Side-chain recognition between a minibinder and the ribonuclease VapC

The target was VapC from Rhodospirillales, a ribonuclease of a family known from bacterial toxin-antitoxin systems. Its sequence, which may be one domain of the protein, was: MSARIVDASVAVRWFFPEPGREEALGILRSASFLAAPDLIVPEVCNVAWKKVRLGQARPDQAMDISRRLRGFFADLAPSPTIAPRAVEIALEIGHPVYDCFYVALAEQRSLPLTTADRRLAARLAGTAYKGLVQPLGCQPLG

The starting design was a helical minibinder of 71 residues: GLEEYEEIAKKLTPEELKKDIDKLIDEYLEKDKEGDPIALLAIGAVSVYKSAFFKKAAEEKAKKKKTGLNN

Computed backbone of the complex, before any changes:
Amino acid sequence: MSARIVDASVAVRWFFPEPGREEALGILRSASFLAAPDLIVPEVCNVAWKKVRLGQARPDQAMDISRRLRGFFADLAPSPTIAPRAVEIALEIGHPVYDCFYVALAEQRSLPLTTADRRLAARLAGTAYKGLVQPLGCQPLG
Amino acid sequence: GLEEYEEIAKKLTPEELKKDIDKLIDEYLEKDKEGDPIALLAIGAVSVYKSAFFKKAAEEKAKKKKTGLNN
Repeated sequence: MSARIVDASVAVRWFFPEPGREEALGILRSASFLAAPDLIVPEVCNVAWKKVRLGQARPDQAMDISRRLRGFFADLAPSPTIAPRAVEIALEIGHPVYDCFYVALAEQRSLPLTTADRRLAARLAGTAYKGLVQPLGCQPLG
Repeated sequence: GLEEYEEIAKKLTPEELKKDIDKLIDEYLEKDKEGDPIALLAIGAVSVYKSAFFKKAAEEKAKKKKTGLNN
């Protein structure tokens, strides 16, 4: 039984035809327990809204996502409980704070963070946090 | 619709849910590659079944604590 943190880049791939979609859906397999900061919900909803405005998704698809996203997660952690550590990490590594909520939660829960965001993965590789991150589609590092 | 999946999920064991989630993901991948709009129903069903699975797993853990069974 595997447990992990996933970010919005992975969750978006569950619903939209982005590169790496099959790997992202593989994370949903039955034995996986998924967690995220609760801010993942507005992040994914905003992506869905943008897709609709660009003619790449229907309004009913965005509504379905808003209703169903939470069901994929065993744990949606309250972002206010994560925020102080997320800010510390963001200041330490010089990276936008939204991503650092995911890093902070992964640290707090001692769980790997899976991300499809190559810029985030590359940023973390040069820091003390490299052991927490598993880029989507890569073999996990022990 | 998804209401039907919600009712089915109540009747399934955690093991049955695990198998059906994996089958729904396979179906979703196939339908999505075909551009079939019914793919939305399949991924919605995955959400419903995963939520039920987490609930039933929590119930089994609570049952084990109540009877003195350990992890």

The site on the target combined hydrophobic residues, including Phe15, Leu25, Leu28, Phe33 and Phe72, with charged ones, including Arg21, Glu22, Arg29, Asp60, Asp64 and Arg68. All structures and binding outcomes here were predicted by computer, not measured. Each variant was made from the working design, the best so far, and compared with it.

The first variant was I25E+L40Q+S51A. In the binder's second helix, Ile25 had packed on target Leu25, Leu28 and Arg29; in its third, Leu40 had touched target Gln61, and Ser51 had made a backbone hydrogen bond with target Gly71. Predicted binding went down sharply, and no reliable complex emerged. Burying a charge at position 25 may have been costly, but the three changes could not be separated.

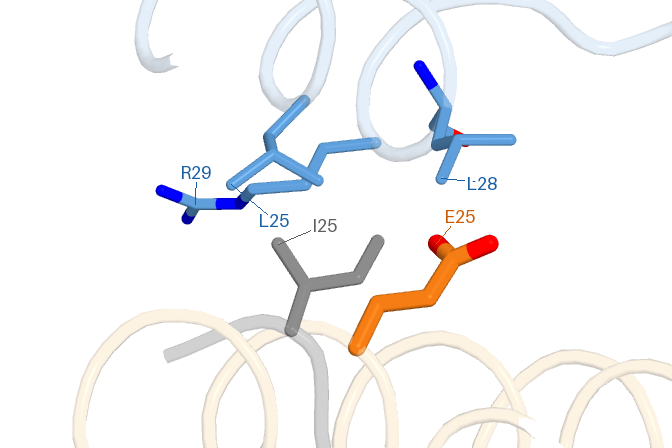
I25E, with the old side chain in gray, the new one in orange, and target Leu25, Leu28 and Arg29 in blue. The close-ups each come from a single predicted structure, whose polar contacts are dashed; the discussion ignores those that don't recur across predictions.

V46L enlarged a third-helix valine that rested on target Phe72. The change likely disfavored complex formation, and heavily. The binder could not be placed with confidence, perhaps because the longer leucine lacked room beside the ring.

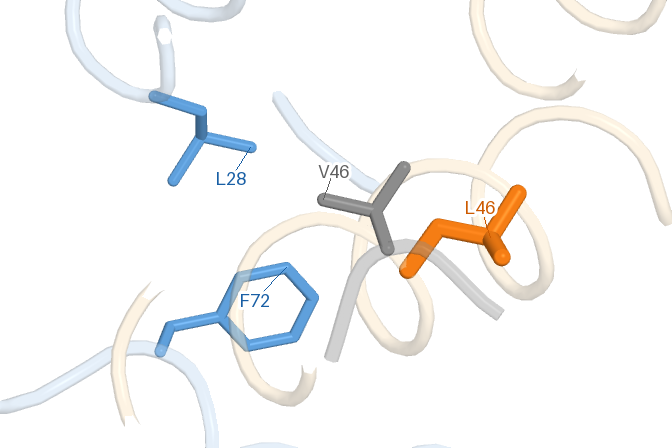
V46L, overlaid on the earlier pose, near target Leu28 and Phe72.

K18I replaced a second-helix lysine that lay against target Ser30 and shared a backbone hydrogen bond with it. With isoleucine installed, the design was predicted to be a far inferior binder. No dependable pose remained; a branched hydrocarbon may have suited this polar contact poorly.

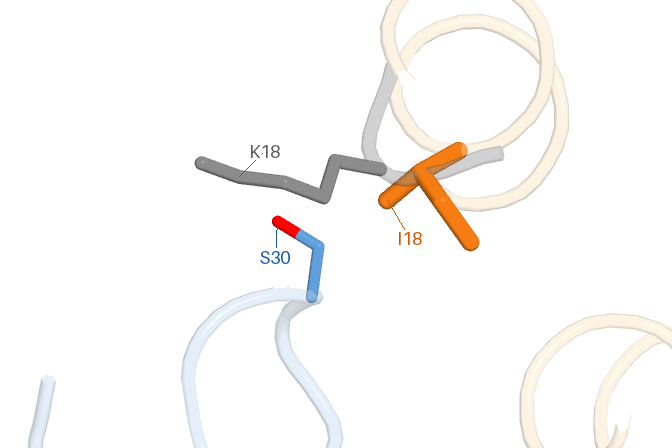
K18I, overlaid on the earlier pose, beside target Ser30.

K18Y put an aromatic ring at the same contact with target Ser30. Much weaker binding was computed, again without a settled pose. Despite its hydroxyl, tyrosine may have been too large and too nonpolar here.

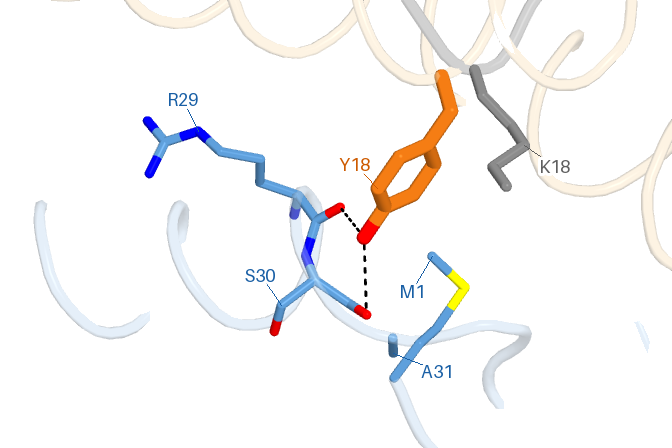
K18Y near target Met1, Arg29, Ser30 and Ala31.

L40E+I43G+K50E altered the third helix. Leu40 had touched target Gln61, Ile43 had packed on target Phe15 and Phe72, and Lys50 had hydrogen-bonded to the backbone of target Leu28, Arg29 and Ser32. Bearing these substitutions, the binder was predicted to bind far less strongly. Its position became uncertain. Glycine removes packing and destabilizes helices, and glutamate cannot donate hydrogen bonds to carbonyls, but no single cause was isolated.

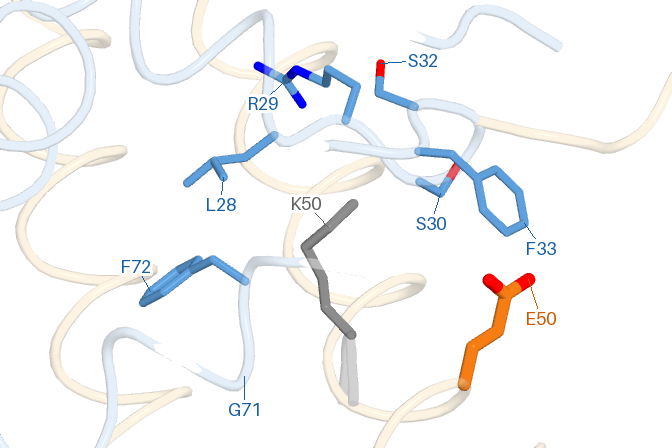
K50E, overlaid on the earlier pose, near target Leu28, Arg29, Ser32 and Phe72.

E6L removed a first-helix glutamate that formed a salt bridge with target Arg68. Modelled binding fell steeply, leaving no convincing complex. The charge pair probably helped anchor this helix, a role leucine could not fill.

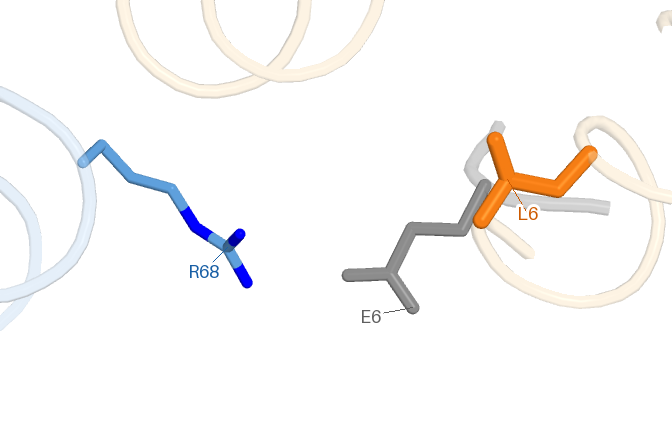
E6L, overlaid on the earlier pose, beside target Arg68.

L2A shortened a first-helix leucine that packed on the same target arginine. This likely favored complex formation, and the variant became the working design. Ala2 only grazed Arg68, while binder Asp22 gained a salt bridge with target Arg29 and binder Lys33 lost one with target Glu22. Removing bulk may have let the binder settle differently, though the contacts gave no clear explanation.

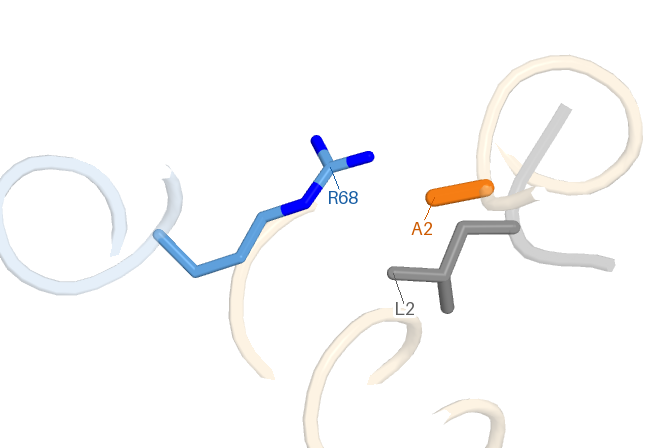
L2A beside target Arg68.

I25Y enlarged the binder isoleucine seated among target Leu25, Leu28 and Arg29. With it installed, the design was expected to be a much poorer binder. No trustworthy pose was found, suggesting that this hollow suited a compact aliphatic side chain.

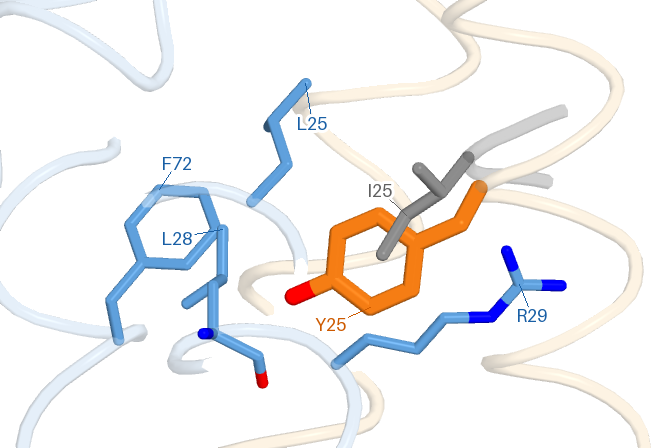
I25Y among target Leu25, Leu28, Arg29 and Phe72.

K50T shortened the binder lysine that now hydrogen-bonded to the backbone of target Leu28 and Ser30. Computed binding was essentially unaltered, and the working design was kept. Thr50 packed on target Phe72, which may have offset the lost bonds.

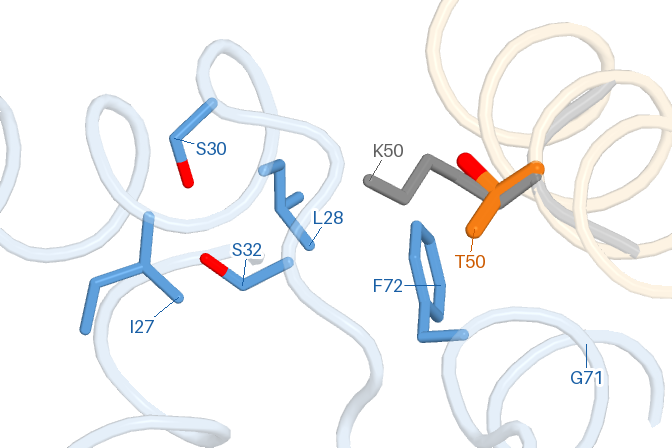
K50T near target Leu28, Ser30 and Phe72.

F54L removed a third-helix ring that packed on target Phe33, Phe72, Phe73 and Ala74. Bearing leucine, the binder was predicted to bind less strongly. Leu54 kept Phe33 and Ala74 but lost the other two, so a broad ring probably covered this aromatic patch better.

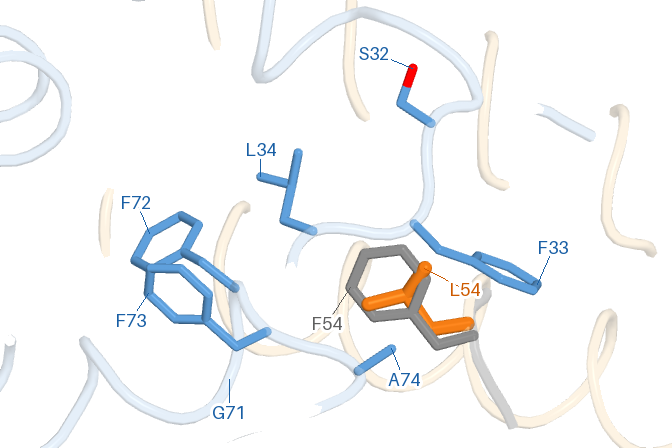
F54L near target Phe33, Phe72, Phe73 and Ala74.

D26P+Y28H+F53H came next. Binder Asp26 had paired with target Arg29, and binder Phe53 had touched target Ala31. Binder Tyr28, in the second helix, had hydrogen-bonded to target Arg21 and the backbone of Trp14 and Phe15. Predicted binding dropped greatly, with no credible pose. A proline within the helix was a plausible cause, but so were the other changes.

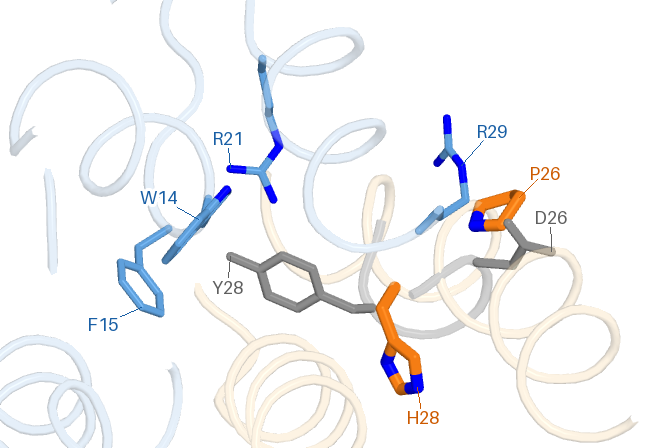
Y28H and D26P near target Trp14, Phe15, Arg21 and Arg29.

L40Q, now alone, replaced the binder leucine lying on target Asp60 and Gln61. It likely promoted complex formation and was carried into the working design. Gln40 hydrogen-bonded to target Arg58, Asp60 and Asp64. An amide, both donor and acceptor, apparently suited this polar patch, a benefit the first variant had not revealed.

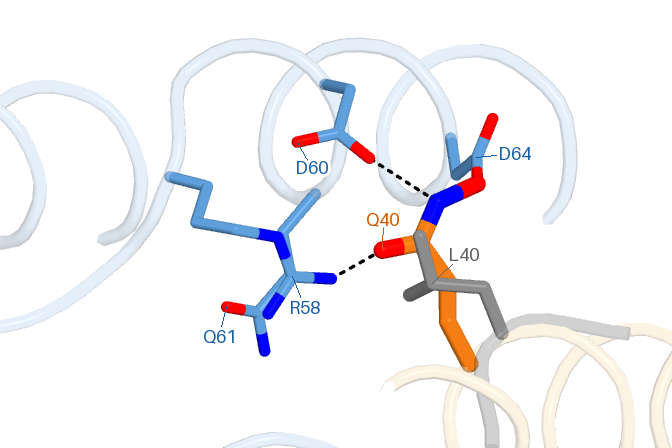
L40Q among target Arg58, Asp60, Gln61 and Asp64.

L29M changed a second-helix leucine that packed on target Leu25. With methionine installed, the design was modelled as a roughly equivalent binder, and the change was not kept. Met29 retained that contact and also reached target Glu22, so either hydrophobic chain seemed adequate.

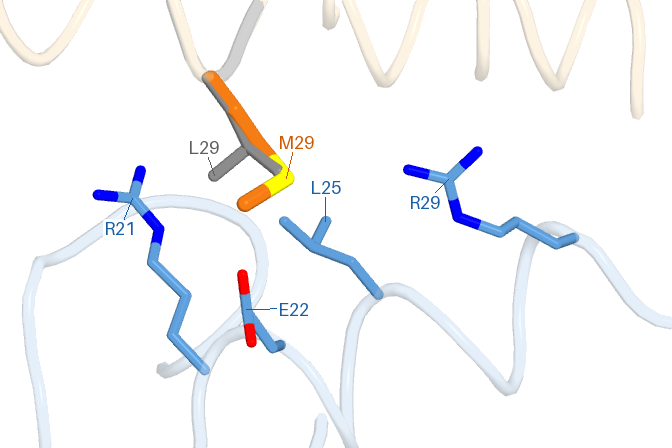
L29M near target Arg21, Glu22, Leu25 and Arg29.

I21L rearranged a second-helix side chain that only brushed target Leu28. Far weaker binding was computed. Leu21 packed on target Ser30, while binder Lys50 lost its bond to that residue and binder Tyr28 its packing on target Trp14. The different branching may have shifted the helices, although the contacts hardly explained so large a loss.

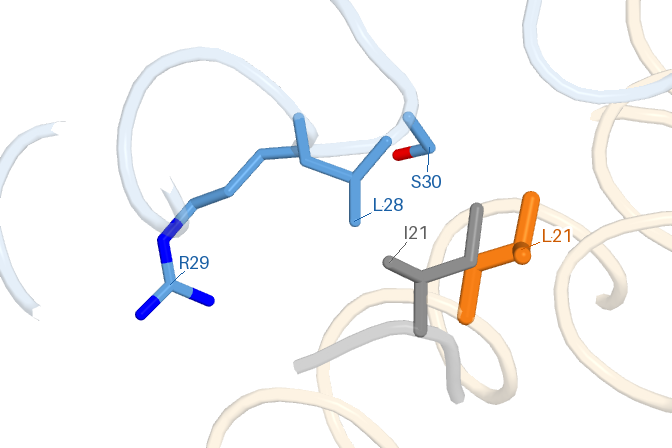
I21L near target Leu28, Arg29 and Ser30.

K18H revisited binder Lys18, by now only loosely touching target Arg29, Ser30 and Ala31. Bearing histidine, the binder was predicted to bind with about the same strength, and lysine stayed. His18 hydrogen-bonded to the backbone of Arg29 and packed on the other two. A polar ring smaller than tyrosine seemed acceptable, though the working design had changed since the earlier tests.

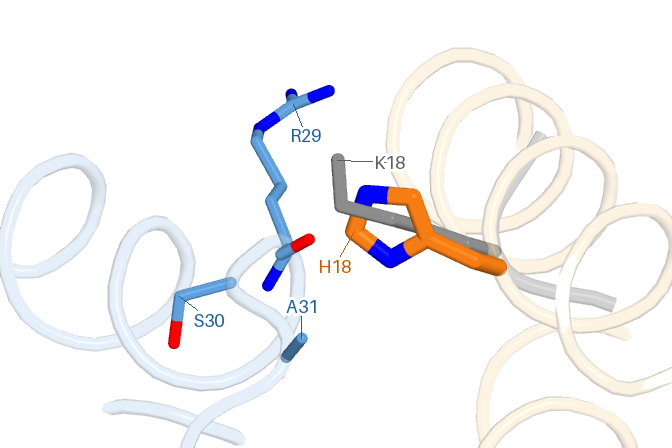
K18H beside target Arg29, Ser30 and Ala31.

Y28R replaced the binder tyrosine that packed on target Trp14, Arg21 and Leu25 and hydrogen-bonded to Arg21 and the nearby backbone. Expected binding went down sharply. Arg28 lost these contacts and brought a positive charge close to target Arg21, so repulsion probably compounded the loss of the ring and hydroxyl.

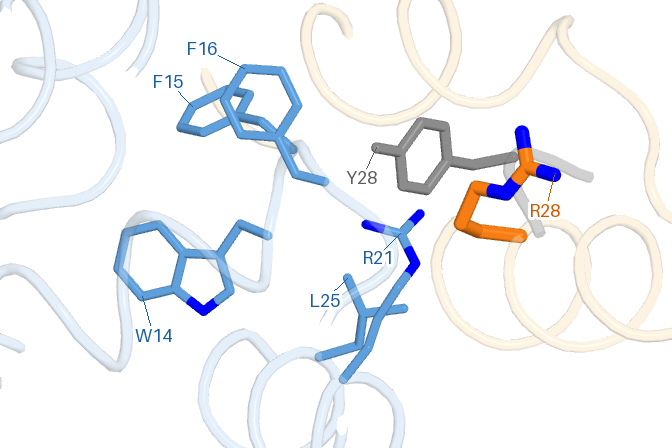
Y28R near target Trp14, Phe15, Arg21 and Leu25.

E6R+Q40K+A57S changed binder Glu6, paired with target Arg68; binder Gln40, bonded to target Arg58, Asp60 and Asp64; and third-helix Ala57, which touched target Phe33. The combination likely disfavored complex formation. Arg6 made no lasting contact, Lys40 formed salt bridges with both aspartates, and Ser57 stayed on Phe33. Losing the Arg68 pair may have dominated, in keeping with E6L, but the effects were not separable.

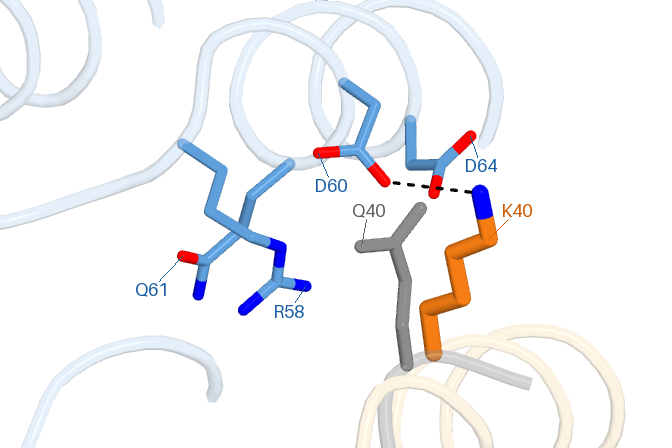
Q40K among target Arg58, Asp60, Gln61 and Asp64.

A42L+K50T+K61E altered the third helix. Ala42 and Lys61 had made no lasting target contact, whereas Lys50 had bonded to the backbone of target Leu28 and Ser30 and packed on Leu28 and Phe72. With all three installed, the design was predicted to be a superior binder and became the working design. Thr50 packed on Phe72, and Leu42 and Glu61 stayed clear of the target. Binder Lys18 gained packing on target Met1 and bonds to the backbone of Leu28 and Ala31. K50T alone had earlier made little difference, and the gain could not be assigned to one change.

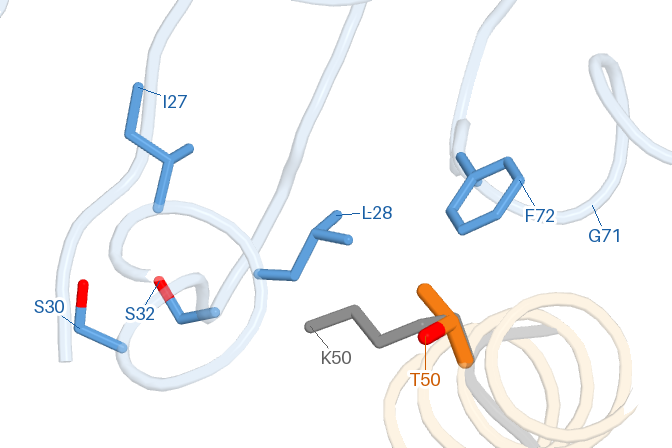
K50T near target Leu28, Ser30, Ser32 and Phe72.

This design, carrying L2A+L40Q+A42L+K50T+K61E, was the best overall, with a confidently modelled interface and far better predicted binding than the start: GAEEYEEIAKKLTPEELKKDIDKLIDEYLEKDKEGDPIAQLLIGAVSVYTSAFFKKAAEEEAKKKKTGLNN

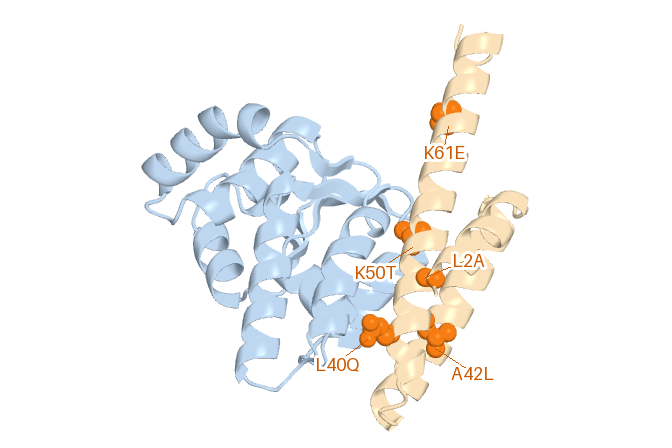
The final complex, with the target in pale blue, the binder in pale orange and the changed side chains as orange spheres.

For this target, the predictions favored a closely fitted hydrophobic center: binder Ile25 against target Leu25 and Arg29, binder Ile43 and Val46 against target Phe72, and an aromatic ring at binder position 54 over target Phe33, Phe72 and Phe73. Around it they favored binder Tyr28 beside target Trp14 and Arg21, an acid at position 6 facing target Arg68, glutamine at 40 near target Asp60 and Asp64, a small residue at 2, and lysine or histidine at 18. Binder Asp22, Asp26 and Asp32 paired with target arginines in the final model, but were never tested singly. Positions 29 and 50 allowed some variety. The predictions argued against extra bulk at 25 or 46, leucine at 21, isoleucine or tyrosine at 18, and a positive charge facing target Arg21.